User: How does this starting minibinder sit on its target, RNA 2',3'-cyclic phosphodiesterase from a Deltaproteobacteria bacterium?

Target: MIRTFIAIKIPESYRQPIGELLNEFKATGAAVRWVKPESIHITLKFLGNIKEELVDEIAMKISESVGNRNSFELQAKGCGAFPSIKSPRVVWLGIHGQVDFLGELQADLEKRLVPLGFAPENRPFKAHLTLGRLKGNRGKAKLISMLREKRDFMLDPFQVKEVVLYRSDLKPTGAEYTALKVLPLGPE

Binder: HFSEETLKAYDAIIEGMDGEQLEDFDMALNLGDGEDSPLLQKFLKNFDEKQQEVLTKFMNGFAEQF

The two are predicted to dock like this:
Amino acid sequence: MIRTFIAIKIPESYRQPIGELLNEFKATGAAVRWVKPESIHITLKFLGNIKEELVDEIAMKISESVGNRNSFELQAKGCGAFPSIKSPRVVWLGIHGQVDFLGELQADLEKRLVPLGFAPENRPFKAHLTLGRLKGNRGKAKLISMLREKRDFMLDPFQVKEVVLYRSDLKPTGAEYTALKVLPLGPE
Amino acid sequence: HFSEETLKAYDAIIEGMDGEQLEDFDMALNLGDGEDSPLLQKFLKNFDEKQQEVLTKFMNGFAEQF
């Protein structure tokens, strides 16, 4: 049994500016479990624990969904916190761009995975990038100040050219993600 | 909108989670708004009824943010 999920990887061009953003947040001293830049992604579907024998069939369903779809544009835009910047528990970065197209892709993935035993979620998909989760109150005032400063943070738009099937392995340093399959979208 | 009492209850639940539960919760947050998620229900079975109510309220509120 392996833990798996389907996601969109952030582009390489995002690695450095997100890394710098996270370093500024870390400098607040806040008690937050920050996501490593290489692990930041847009989750499309969590599959949970699956038998390794299903990987190829899941990849085929993903390929059927994405192979007939053109690449499309997204943009990371708007840094915030839930429930609010004043009471932060989850720090996030918003996703804009062709989000309706992304929603249609996600809904199609849901449908195609039903025959493999993955029941569809009966709720709207809403894309975002989770940056971290608070685990204590240390440094919270400085974190709130930084969140306000970064409210209008944004990165250049990027093209979504592939969907990734990841495995997740828990380590003492946090979850490590390994790409099991990389499934390309069609040409622009 | 979250009361201080709800946020305090949430913080206590998070503090008690192990690494697998924290990752499962992170993934549940990414699933968005929903009442009848099979993966969400599987995750929630690890918690008592009061804890489930708090976590469900938090996840639904998070989904509404976007």

Model: Every structure and binding effect here is computed, not measured. The binder's second helix lays acidic side chains against target Arg3, Arg33 and Arg133. Its first and fourth helices cover a largely hydrophobic patch around target Phe82 and Pro83. This design is our initial baseline.

User: Binder Ser37 hydrogen-bonds to target Glu121, while Phe62 and Phe66 pack around target His128. Is leucine in place of Ser37 and Phe62, with tyrosine in place of Phe66, likely to make it stickier?

Model: No, likely far less sticky. Leu37 only packs on Glu121, Leu62 keeps target Phe82 but loses Val90 and His128, and Tyr66 loses target Lys126. Thinner packing and the missing hydrogen bond may both matter.

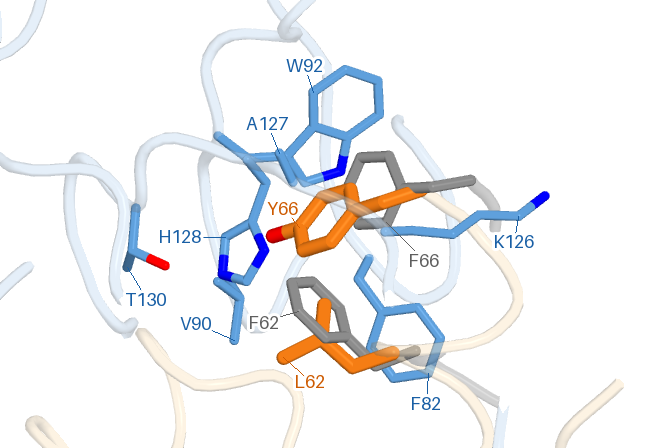
Tyrosine in place of Phe66 and leucine in place of Phe62 near target Phe82, Trp92 and His128, with old side chains gray, new ones orange and target residues blue. These views use one predicted model apiece and draw its polar contacts as dashes; the text counts only contacts that most of the models share.

User: Binder Ile14 packs on target Arg133, and Leu39 on target Phe46. Would I regret ordering leucine in place of Ile14 and phenylalanine in place of Leu39?

Model: No, predicted binding improves, and this mutant becomes the baseline. Leu14 only grazes Arg133, while Phe39 keeps the Phe46 contact. Pairing aromatic rings may help, though neither edit is tested alone.

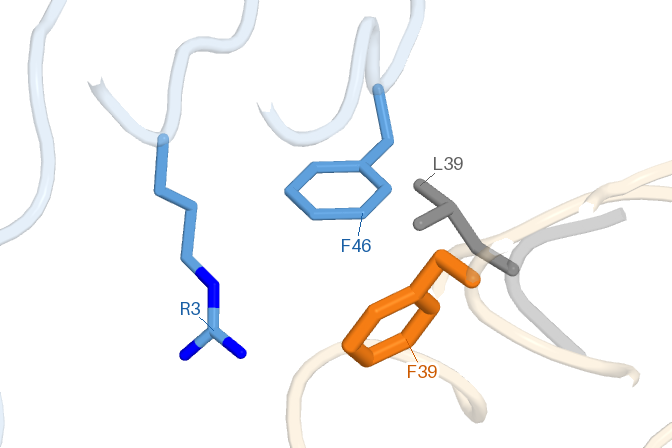
Phenylalanine in place of Leu39, near target Arg3 and Phe46.

User: Binder Phe25 rests on target Arg133, and Gln65 on target Phe82 and Trp92. Would you expect aspartate in place of Phe25 and leucine in place of Gln65 to loosen the hold?

Model: Yes, the predicted hold loosens greatly, and no reliable pose emerges. An acid near arginine sounds attractive, but Phe25 may supply hydrophobic bulk that aspartate cannot.

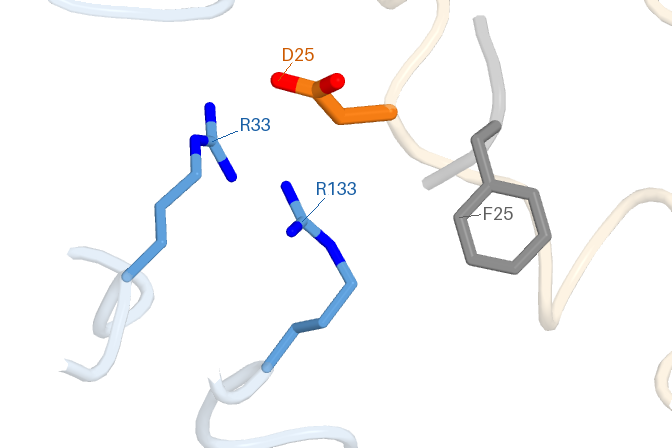
Aspartate in place of Phe25, near target Arg33 and Arg133.

User: Binder Phe2 covers target Phe82 and Pro83; Leu22 brushes target Arg133. With leucine in place of Phe2 and tryptophan in place of Leu22, which way would binding move?

Model: Downward, most likely. Trp22 reaches target Arg33, Arg133 and Lys135, but Leu2 and binder Phe58 both lose Pro83. The added contacts apparently fail to compensate.

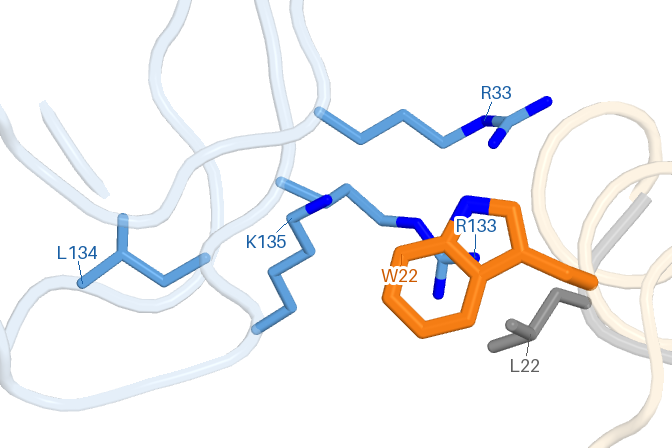
Tryptophan in place of Leu22, near target Arg33, Arg133 and Lys135.

User: Binder Gly32's backbone bonds to target Arg123, Leu40 has no stable contact, and Gln65 lies on target Phe82 and Trp92. With alanine in place of Gly32, phenylalanine in place of Leu40 and glutamate in place of Gln65, do we lose affinity?

Model: No, the predicted gain is large, and all three join the baseline. Ala32 skims Arg123, Phe40 stays off the target, and Glu65 packs as before. Binder Leu29 gains a backbone bond to target His128, but the contacts don't explain so large a gain.

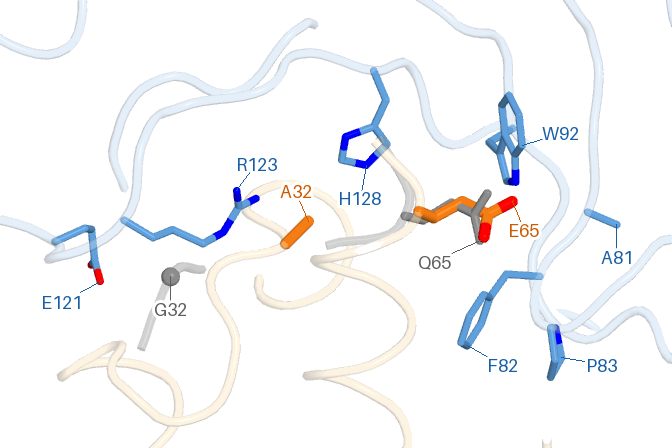
Glutamate in place of Gln65 and alanine in place of Gly32, with target Phe82, Trp92 and Arg123.

User: Binder Asn30 packs on target Thr43 and hydrogen-bonds to Thr130. Binder Pro38 grazes target Glu121, and Ala63 target Arg123. Is the binder stickier with threonine in place of Asn30, tyrosine in place of Pro38 and glutamate in place of Ala63?

Model: No, likely much less sticky. Thr30 bonds to target Arg133 instead, Tyr38 packs on target Ala119, and Glu63 brushes target Ser87. The pose shifts, pulling binder Phe2 and Leu7 off target Pro83, which plausibly explains the loss.

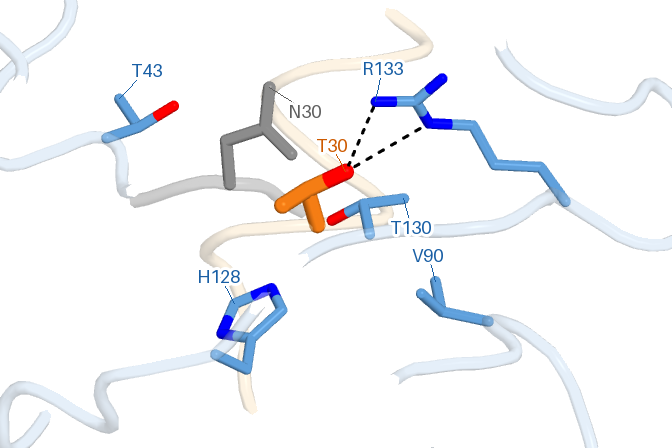
Threonine in place of Asn30, near target Thr43, Thr130 and Arg133.

User: In the loop, binder Asp33 sits against the like charge of target Glu121, which Ser37 hydrogen-bonds. Would I regret glutamate in place of Asp33 and asparagine in place of Ser37?

Model: Probably; predicted binding gets worse. Asn37 makes a backbone bond with Glu121, but the longer Glu33 now approaches target Glu110 too, likely adding repulsion.

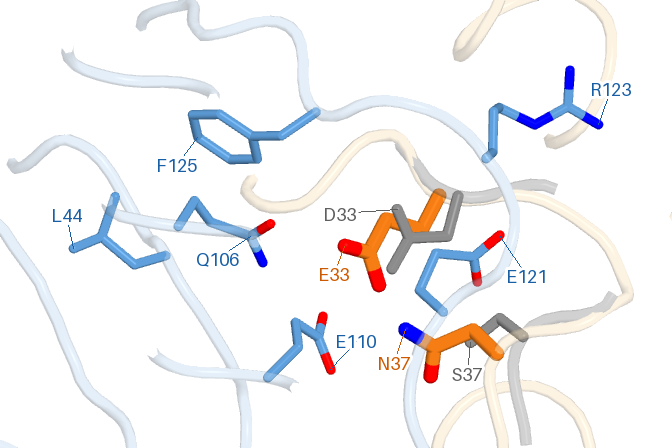
Glutamate in place of Asp33 and asparagine in place of Ser37, near target Glu110 and Glu121.

User: Binder Asp18 and Ala28 make no lasting contact, and Asp33 still faces target Glu121. Would asparagine in place of Asp18, leucine in place of Ala28 and tyrosine in place of Asp33 loosen the hold?

Model: No, the modelled hold tightens, giving a new baseline. Asn18 and Leu28 stay off the target, while Tyr33 packs on target Glu121, Arg123 and Phe125. Trading repulsion for ring packing is a plausible cause, though not isolated.

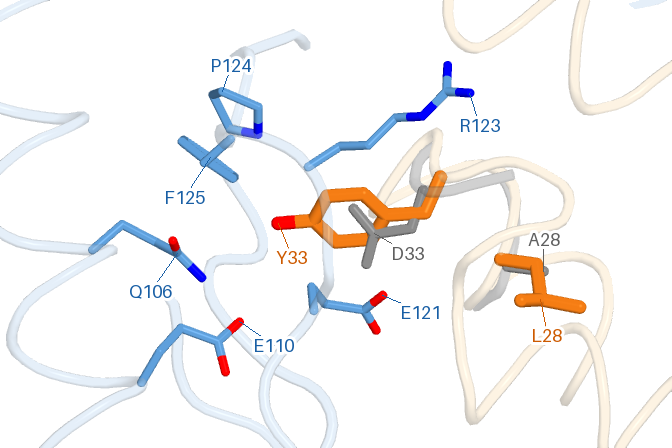
Tyrosine in place of Asp33 and leucine in place of Ala28, with target Glu121, Arg123 and Phe125.

User: Binder Leu22 grazes target Arg133, and Phe25 packs on it. Where would binding move with valine in place of Leu22 and glutamate in place of Phe25?

Model: Sharply downward, most likely, with no dependable pose. An acid at position 25 is again a suspect.

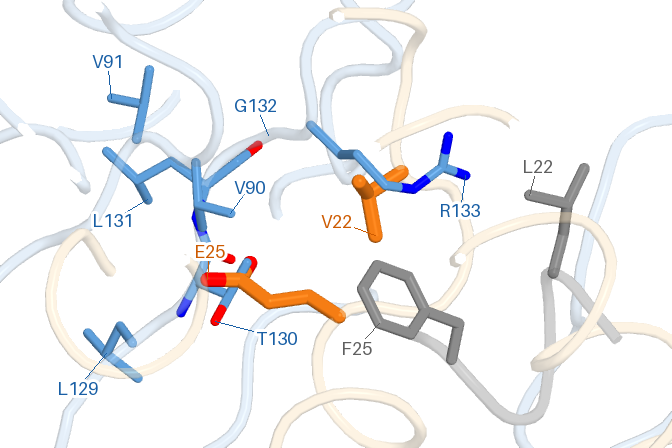
Glutamate in place of Phe25 and valine in place of Leu22, near target Val90 and Arg133.

User: Binder Phe62 packs on target Phe82 and Val90. If we combine tyrosine in place of Phe62 with glutamate in place of Phe25, beside target Arg133, do we lose affinity?

Model: Yes, predicted affinity falls steeply, and the placement is uncertain. Glu25 recurs from the previous mutant, so this says little about Tyr62.

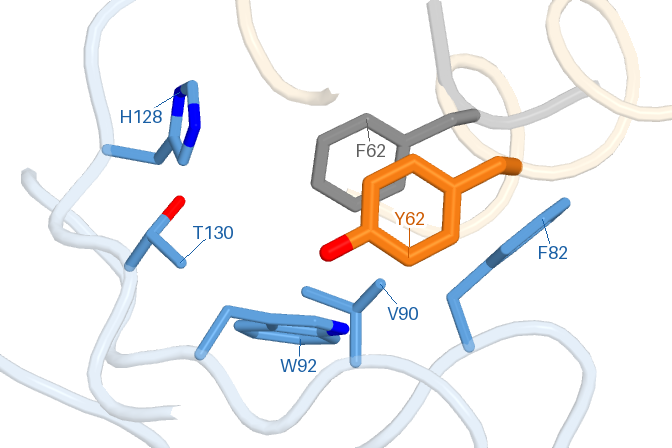
Tyrosine in place of Phe62, near target Phe82, Val90 and Trp92.

User: Binder Leu7 packs on target Pro83 and Arg89, Leu14 on target Arg133, and Phe39 on target Phe46. Is it stickier with arginine in place of Leu7, asparagine in place of Leu14 and proline in place of Phe39?

Model: No, likely less sticky. Arg7 hydrogen-bonds to target Ser87 and Asn14 to Arg133, while Pro39 hardly reaches Phe46. Polar bonds seem a poor exchange for that packing.

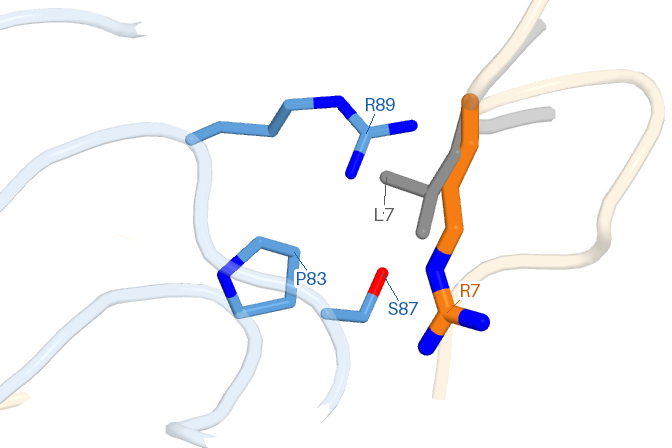
Arginine in place of Leu7, near target Pro83, Ser87 and Arg89.

User: Binder Phe2 covers target Phe82 and Pro83; Phe58 covers target Phe82, Arg89 and Val90. Would I regret leucine in place of Phe2 and methionine in place of Phe58?

Model: Not really; predicted binding is about unchanged, and the baseline stays. Leu2 keeps its contacts and Met58 touches lightly, suggesting neither ring is essential. That makes Trp22 the likelier problem earlier.

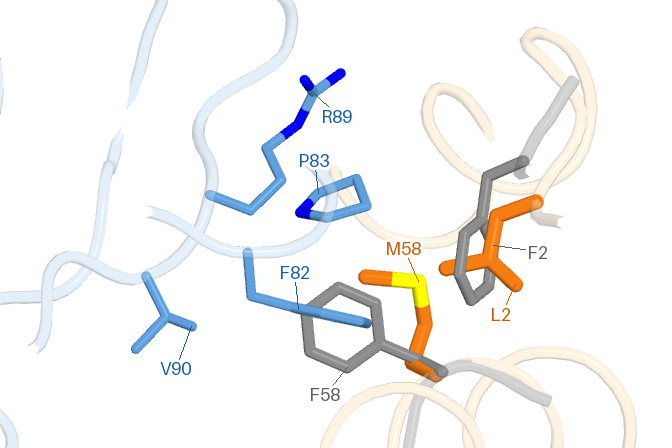
Methionine in place of Phe58 and leucine in place of Phe2, near target Phe82, Pro83 and Arg89.

User: Binder Leu29 packs on target Val90 and Arg133, Ser37 bonds to target Glu121, and Phe66 lies on target Trp92, Lys126 and His128. Would glutamate in place of Leu29 and Phe66, with arginine in place of Ser37, loosen the hold?

Model: Yes, greatly, in the prediction. Glu29 forms a salt bridge with Arg133, and Arg37 with Glu121. But Glu29 loses Val90 and its backbone bonds, and Glu66 merely brushes Lys126. Those losses probably outweigh the charge pairs.

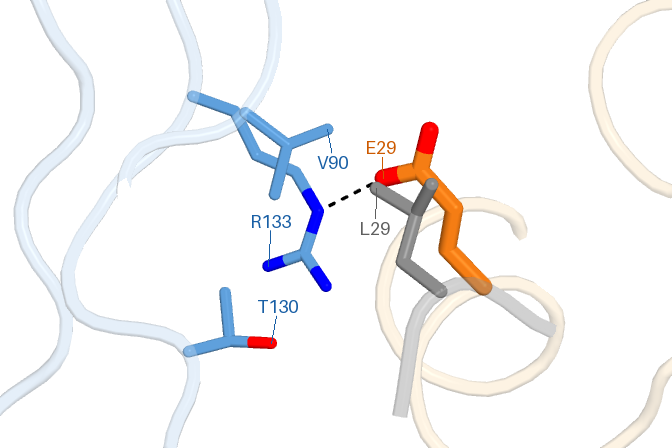
Glutamate in place of Leu29, near target Val90, Thr130 and Arg133.

User: Binder Glu23 packs on target Leu170 and Ala175, and Phe58 on target Phe82, Arg89 and Val90. Which way does binding go with tyrosine in place of Glu23 and arginine in place of Phe58?

Model: Far downward, most likely, with no trustworthy pose. Arg58 could repel Arg89, or Tyr23 could crowd its site.

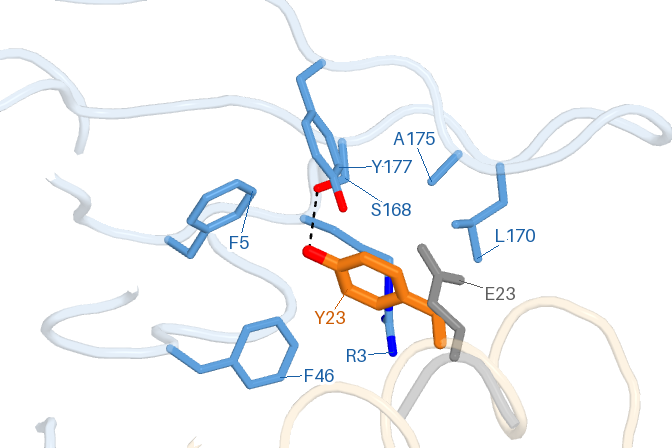
Tyrosine in place of Glu23, near target Arg3, Leu170 and Ala175.

User: Binder Glu23 touches target Leu170 and Ala175; Tyr33 touches target Glu121, Arg123 and Phe125. With aspartate in place of Glu23 and phenylalanine in place of Tyr33, do we lose affinity?

Model: No, predicted affinity is roughly kept, as is the baseline. Asp23 forms a salt bridge with target Arg3, and Phe33 packs like tyrosine, so the hydroxyl looks dispensable.

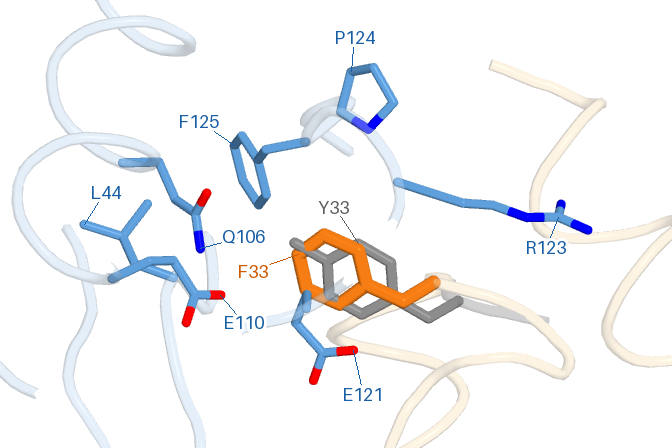
Phenylalanine in place of Tyr33, near target Glu121, Arg123 and Phe125.

User: Binder Glu23 rests on target Leu170, Phe25 on target Arg133, and Glu64 has no steady partner. Is it stickier with aspartate in place of Glu23, methionine in place of Phe25 and valine in place of Glu64?

Model: No, likely about unchanged. Asp23 again pairs with target Arg3, Val64 grazes target Arg123, and Met25 has no steady contact. Position 25 may therefore need hydrophobicity, perhaps for the binder's own fold, more than contact with Arg133.

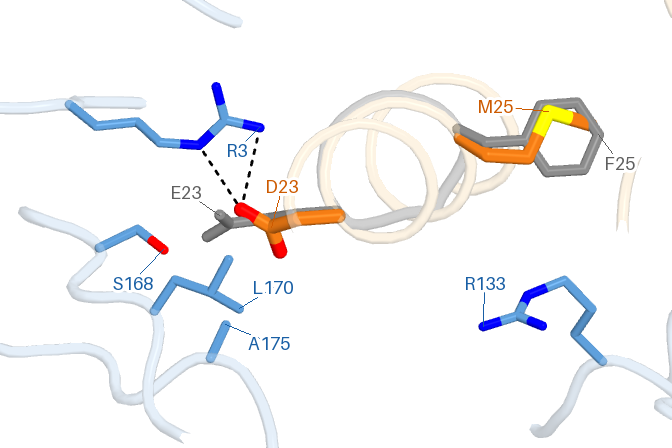
Aspartate in place of Glu23 and methionine in place of Phe25, near target Arg3, Arg133 and Leu170.

User: Which design comes out best?

Model: The standing baseline, which carries Leu14, Asn18, Leu28, Ala32, Tyr33, Phe39, Phe40 and Glu65. It is predicted to bind far better than the start, with a confidently modelled interface.

Sequence: HFSEETLKAYDAILEGMNGEQLEDFDMLLNLAYGEDSPFFQKFLKNFDEKQQEVLTKFMNGFAEEF

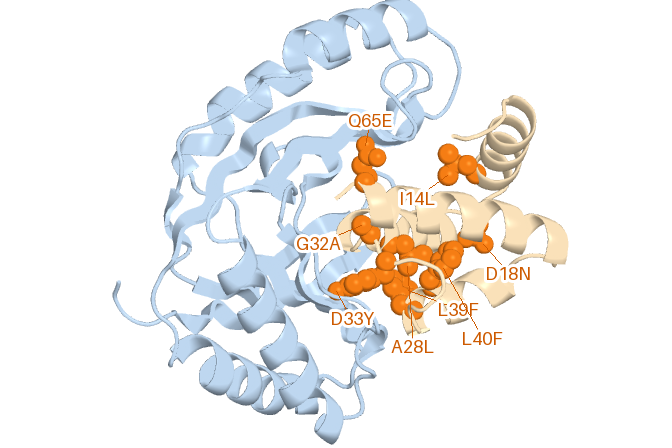
The whole final complex, with the target pale blue, the binder pale orange and side chains that differ from the start as orange spheres.

User: So what does this target want?

Model: The predictions favor hydrophobic binder residues at 2, 7, 58, 62 and 66 over the patch around target Phe82, Pro83, Val90 and Trp92, with Leu29 on target Val90. They favor aromatics at 33 and 39, against target Phe125 and Phe46, and phenylalanine or methionine at 25. Binder Asp11, Asp24 and Asp26 pair with target arginines throughout the best design's interface, though they are never edited. Position 23 accepts either acid, and every replacement of Ser37 comes in a mutant predicted to be weaker.

Avoid acids at 25 and 33, and avoid trading hydrophobic packing for charge pairs. Since edits come in groups, each single-position preference remains an inference.